Designing a minibinder against an Erwiniaceae lysozyme

The target is a lysozyme from Erwiniaceae, possibly one domain of a larger protein. Its site is mostly helical, mixing hydrophobic and charged side chains.

Target sequence: MKKSGIKKEKAAAIANGARIKGCSAYNFFIMNRDLIGEITEQQQLNLFILTYDEIKKDVERICKDDFTIKKYHPDPNISASLAWNNIPGKIKEVLVDLRYWGDYNPKSRVCLQRMAYAGDLKGFGSVIADRSIWPSVPNDRFKRRVDFYESN

Starting binder, 80 residues in three helices: MSEEEKKRADLAFETYSEAEDLYYTAKPVFGDKAPPELMEKFERDFKKAHEEVKEKGVENLEAAEKMLEVVKKFLRKVLQ

The binder's first helix supplies most initial contacts, reaching from target Phe28 past Arg61 and Arg99 to Phe67 and Lys71. All structures and shifts in binding described here are computed predictions, with no measurement to confirm them. Each mutant is compared with the parent, the best design so far.

Y16F/E18Q/D21E/V58I is far less likely to bind, by the model, and has no reliable pose. In the parent, binder Tyr16 hydrogen-bonds to target Asp65, and binder Asp21 forms salt bridges with target Arg61, Arg99 and Arg109. Phenylalanine lacks the hydroxyl, and glutamate moves the charge outward. Either could matter, as could the changes facing target Pro106 and Phe67.

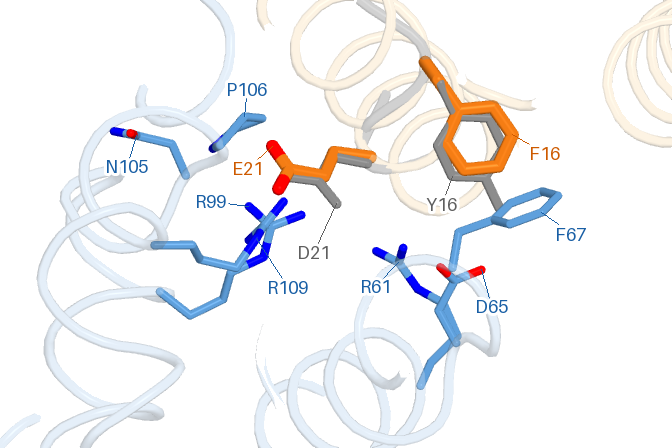
D21E and Y16F overlaid on the parent's pose near target Arg61, Asp65, Arg99 and Arg109, with old side chains gray, new ones orange and target residues blue. Here and below, any dashes link polar atoms that lie close in one sampled model; the discussion ignores those that don't recur across predictions.

F30L leaves the predicted chance of binding about the same. Binder Phe30 rests against target Phe28, whereas leucine finds no steady partner. The pose shifts and binder Leu79 reaches target Ala11, perhaps compensating. The parent stays.

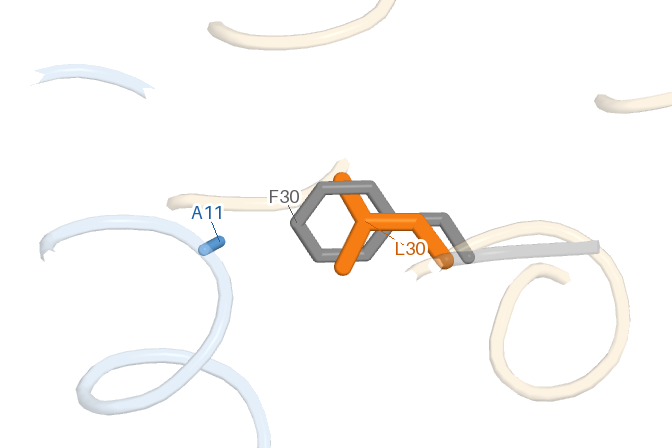
F30L, with the parent overlaid on the new pose and target Ala11 drawn.

With A26P, the model finds binding much less likely and cannot place the binder reliably. Binder Ala26 lies against target Phe28. Proline has no backbone NH and probably distorts the helix there.

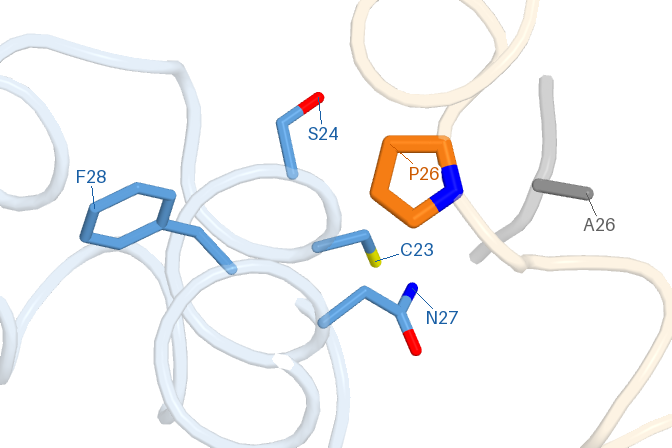
A26P near target Ser24, Asn27 and Phe28.

D10Y also sharply lowers the modelled likelihood of binding. The salt bridge from binder Asp10 to target Lys71 cannot form with a neutral ring, and no dependable pose emerges. Lost charge or added bulk could be responsible.

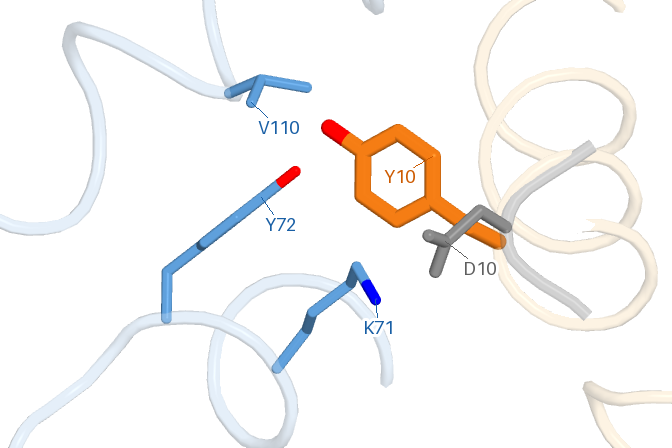
D10Y overlaid on the parent's pose near target Lys71 and Tyr72.

P28E is more likely to bind, by the model, and becomes the parent. Binder Pro28 has no steady contact, while glutamate touches target Glu54 in a shifted pose. Two nearby negative charges are an unlikely source of gain, so removing proline from the helix is the more plausible explanation.

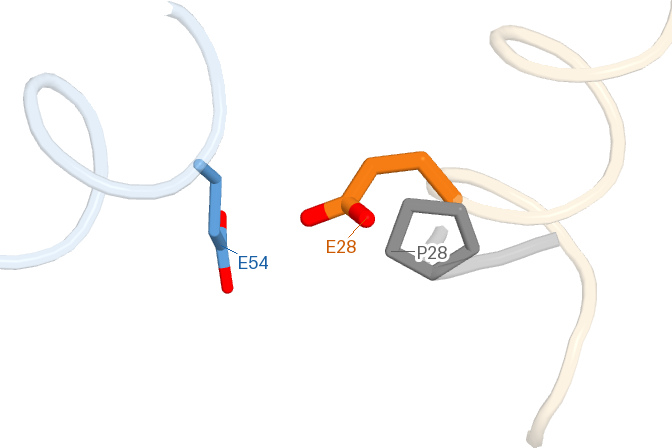
P28E beside target Glu54.

T15I/E20M raises the predicted chance of binding and is carried forward. Binder Glu20 bridges to target Arg61 but sits close to the like charge of target Asp65, while methionine only grazes both. Relief of that repulsion may outweigh the lost bridge, although T15I, which makes no steady contact, could contribute. The pose moves, and binder Phe13 loses touch with target Thr68.

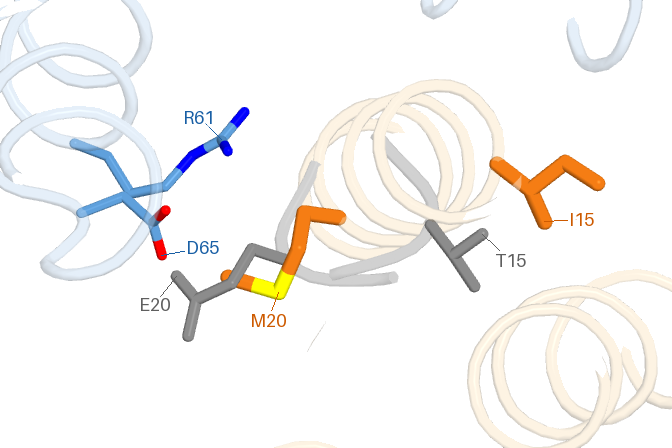
E20M and T15I, with target Arg61 and Asp65.

Y16V/D21I/K54W/V58F makes binding far less likely in the model, with no trustworthy pose. It removes binder Tyr16's hydrogen bond and Asp21's salt bridges, and puts large rings at two binder positions touching target Phe67. A hydrophobic residue among arginines looks costly, but no change is isolated.

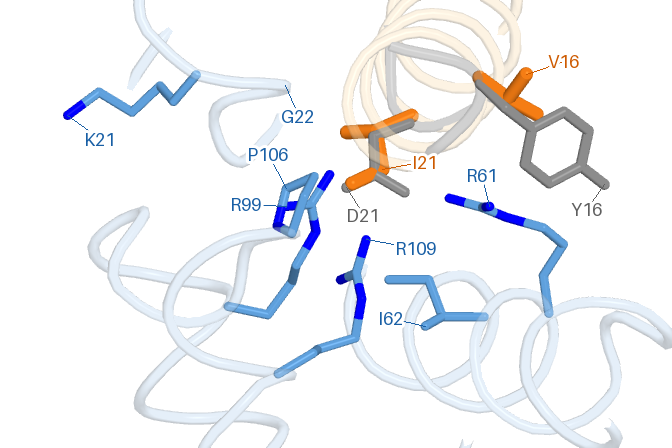
D21I and Y16V overlaid on the parent's pose near target Arg61, Arg99 and Arg109.

For T25Q, predicted binding is much less likely. Binder Thr25 only brushes target Cys23 and Arg99 in this parent, and glutamine brushes target Asp58 in a shifted pose. Such faint contacts do not explain the drop.

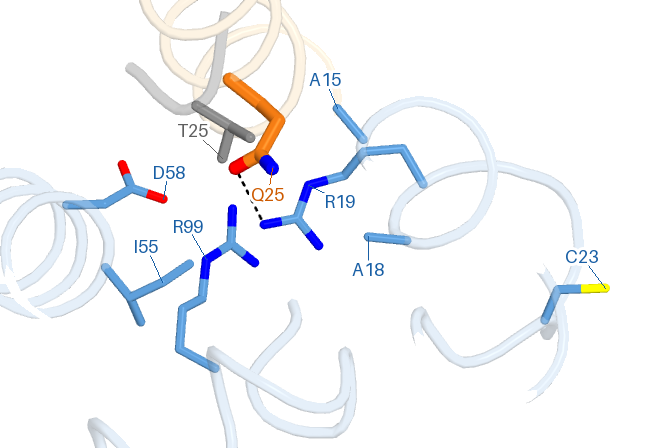
T25Q near target Cys23, Asp58 and Arg99.

Y16H is far less likely to bind, by the model, and its placement is uncertain. Binder Tyr16 lies against target Phe67 and Asp65 and hydrogen-bonds to the latter. Histidine is probably too short to do both jobs. All three replacements tried here lack the hydroxyl, but only this one is tested alone.

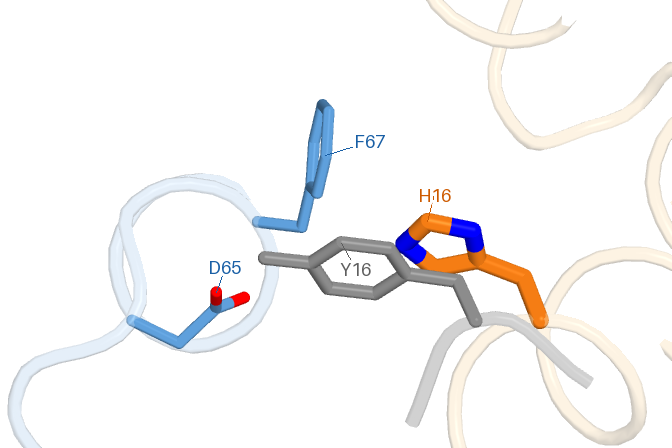
Y16H beside target Asp65 and Phe67.

M20N/E43K lowers the modelled chance of binding. The pose shifts, yet binder Asn20 skims target Arg61 and Asp65 just as methionine does, and binder position 43 has no steady contact either way. The contacts give no explanation, though asparagine generally suits helices less well.

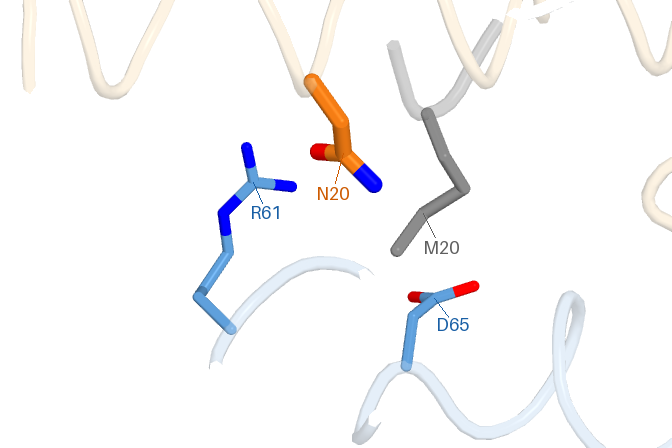
M20N beside target Arg61 and Asp65.

S17P/E18Y comes out much less likely to bind, and the model settles on no pose. Binder Ser17 sits against target Pro106, which binder Glu18 just grazes. A proline midway along the main binding helix is the obvious suspect, but the bulky tyrosine may share the blame.

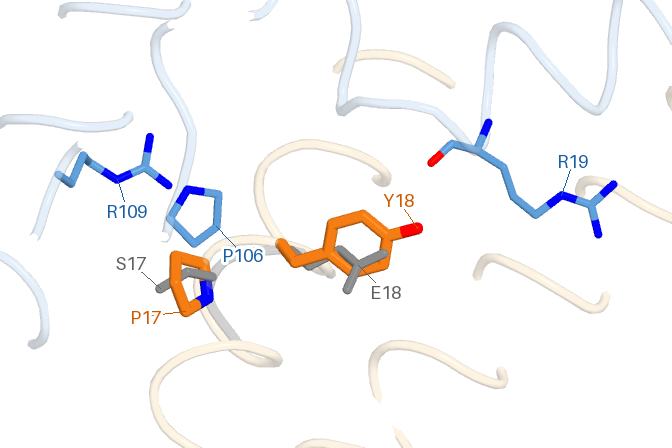
E18Y and S17P overlaid on the parent's pose near target Pro106 and Arg109.

E28W/M39I/E43K/H50F is more likely to bind, by the model, and becomes the parent. Binder position 28 trades its like-charge contact with target Glu54 for a tryptophan against target Leu50. Binder Phe50 lightly touches target Phe67, while Ile39 and Lys43 have no steady partners. As the pose shifts, binder Leu22, Leu75 and Leu79 gain contacts with target Phe28, Ile36 and Ile39, respectively. Broader hydrophobic packing plausibly explains the gain, though no single change can be credited.

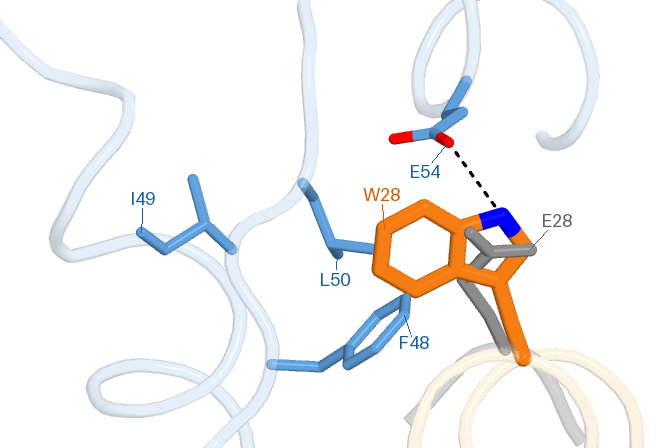
E28W near target Phe48, Leu50 and Glu54, with the parent overlaid on the new pose.

The model rates D21Q/K33I far less likely to bind and gives no credible pose. Glutamine cannot replace binder Asp21's salt bridges. Isoleucine cannot reproduce binder Lys33's hydrogen bond to the backbone of target Asn46, and may lose its contact with target Phe48. Neutralizing the partner of the arginines seems the larger cost.

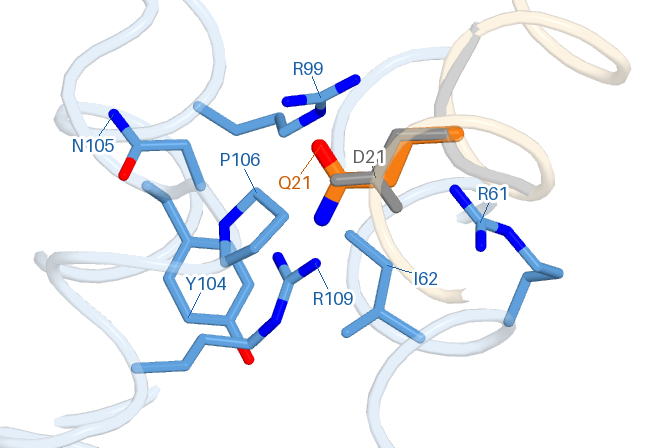
D21Q overlaid on the parent's pose near target Arg61, Arg99 and Arg109.

K33V/K54Q is about as likely to bind as the parent, by the model, and is not kept. Binder Val33 has no steady contact, while binder Gln54 still lies against target Phe67. The pose shifts, separating binder Leu22, Lys72 and Leu75 from target Phe28, Leu35 and Ile36. Lys33 thus appears dispensable, which points to D21Q in the previous mutant.

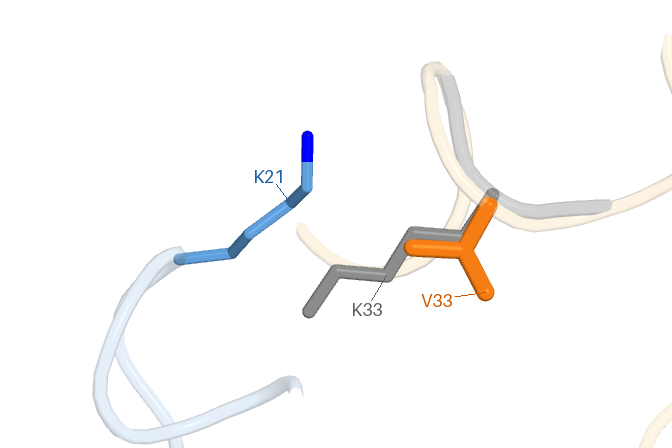
K33V, with the parent overlaid on the new pose and target Lys21 drawn.

S17I greatly reduces the predicted likelihood of binding. Isoleucine touches target Pro106 as serine does, but binder Glu14 no longer packs against target Lys107, and binder Leu79 loses a backbone hydrogen bond to target Gln43. The branched side chain may be too large to let the helix sit close.

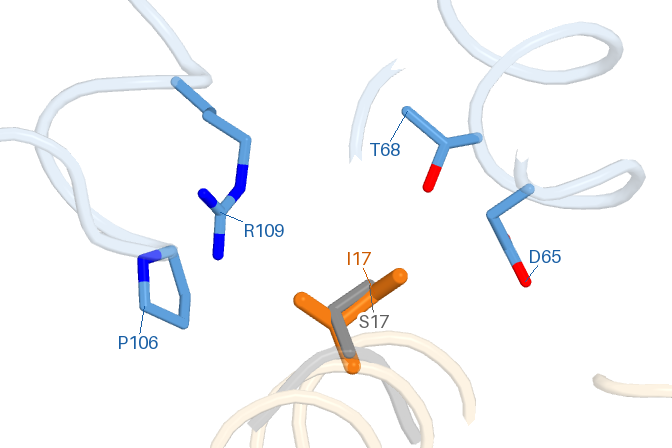
S17I near target Thr68, Pro106 and Arg109.

With E14K/E18Y, binding is far less likely in the model, and the pose is unresolved. Binder Glu14 forms a salt bridge with target Lys107, which lysine would repel. Tyrosine adds bulk where binder Glu18 now meets target Leu35. E18Y is never tested alone, so its share is unknown.

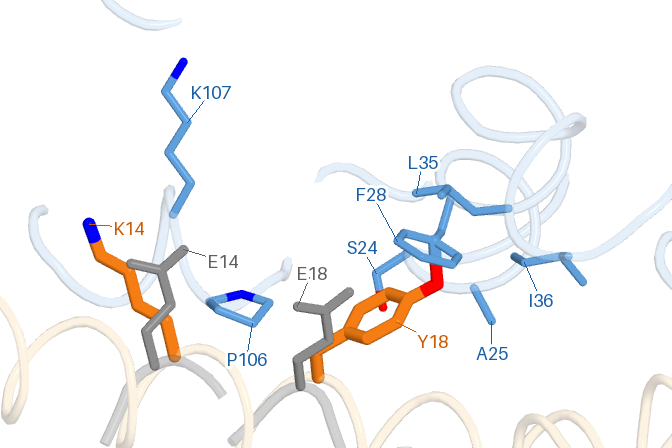
E18Y and E14K with target Leu35, Pro106 and Lys107.

K33R makes little difference to the modelled chance of binding, and the parent stays. Arginine keeps the contact with target Phe48 but not the hydrogen bond to target Asn46, while binder Leu22 gains target Leu35. That hydrogen bond again seems optional.

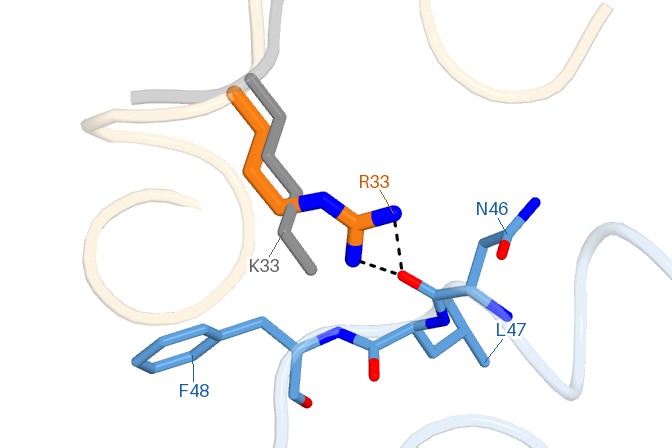
K33R near target Asn46, Leu47 and Phe48.

The best design overall is T15I/E20M/P28W/M39I/E43K/H50F relative to the start. By the model, it is far more likely to bind than the starting binder, and its interface is predicted with confidence.

Final sequence: MSEEEKKRADLAFEIYSEAMDLYYTAKWVFGDKAPPELIEKFKRDFKKAFEEVKEKGVENLEAAEKMLEVVKKFLRKVLQ

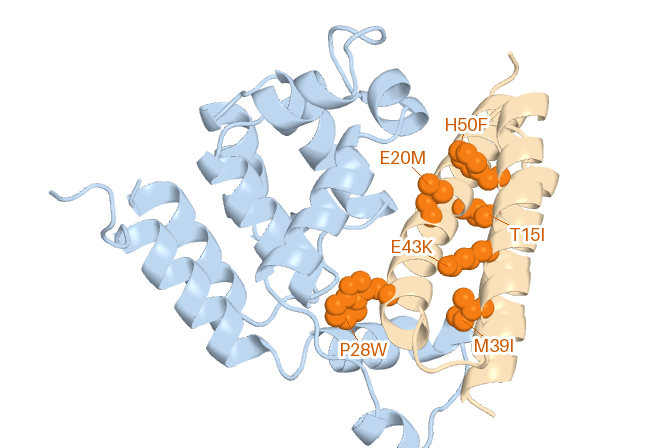
The final complex, with the target pale blue, the binder pale orange and side chains that differ from the start as orange spheres.

The predictions favor an unbroken first helix with acidic side chains facing the target's basic ones: binder Asp10 at Lys71, Glu14 at Lys107, and Asp21 among Arg61, Arg99 and Arg109. Only Asp10 is tested alone. They also favor binder Tyr16 spanning target Asp65 and Phe67, a small Ser17 against target Pro106, and threonine over glutamine at binder position 25. Binder Phe13, never varied, covers target Phe67, Thr68, Lys71 and Tyr72.

Farther along, the favored design is hydrophobic, with binder Trp28 against target Leu50, and binder Leu22, Leu75 and Leu79 against target Phe28, Phe29, Ile36 and Ile39. Binder positions 30, 33 and 54 tolerate some substitution. The predictions argue against proline within the first helix, bulk at binder position 17 and loss of the acidic anchors. More tentatively, they disfavor acidic side chains beside target Asp65 or Glu54.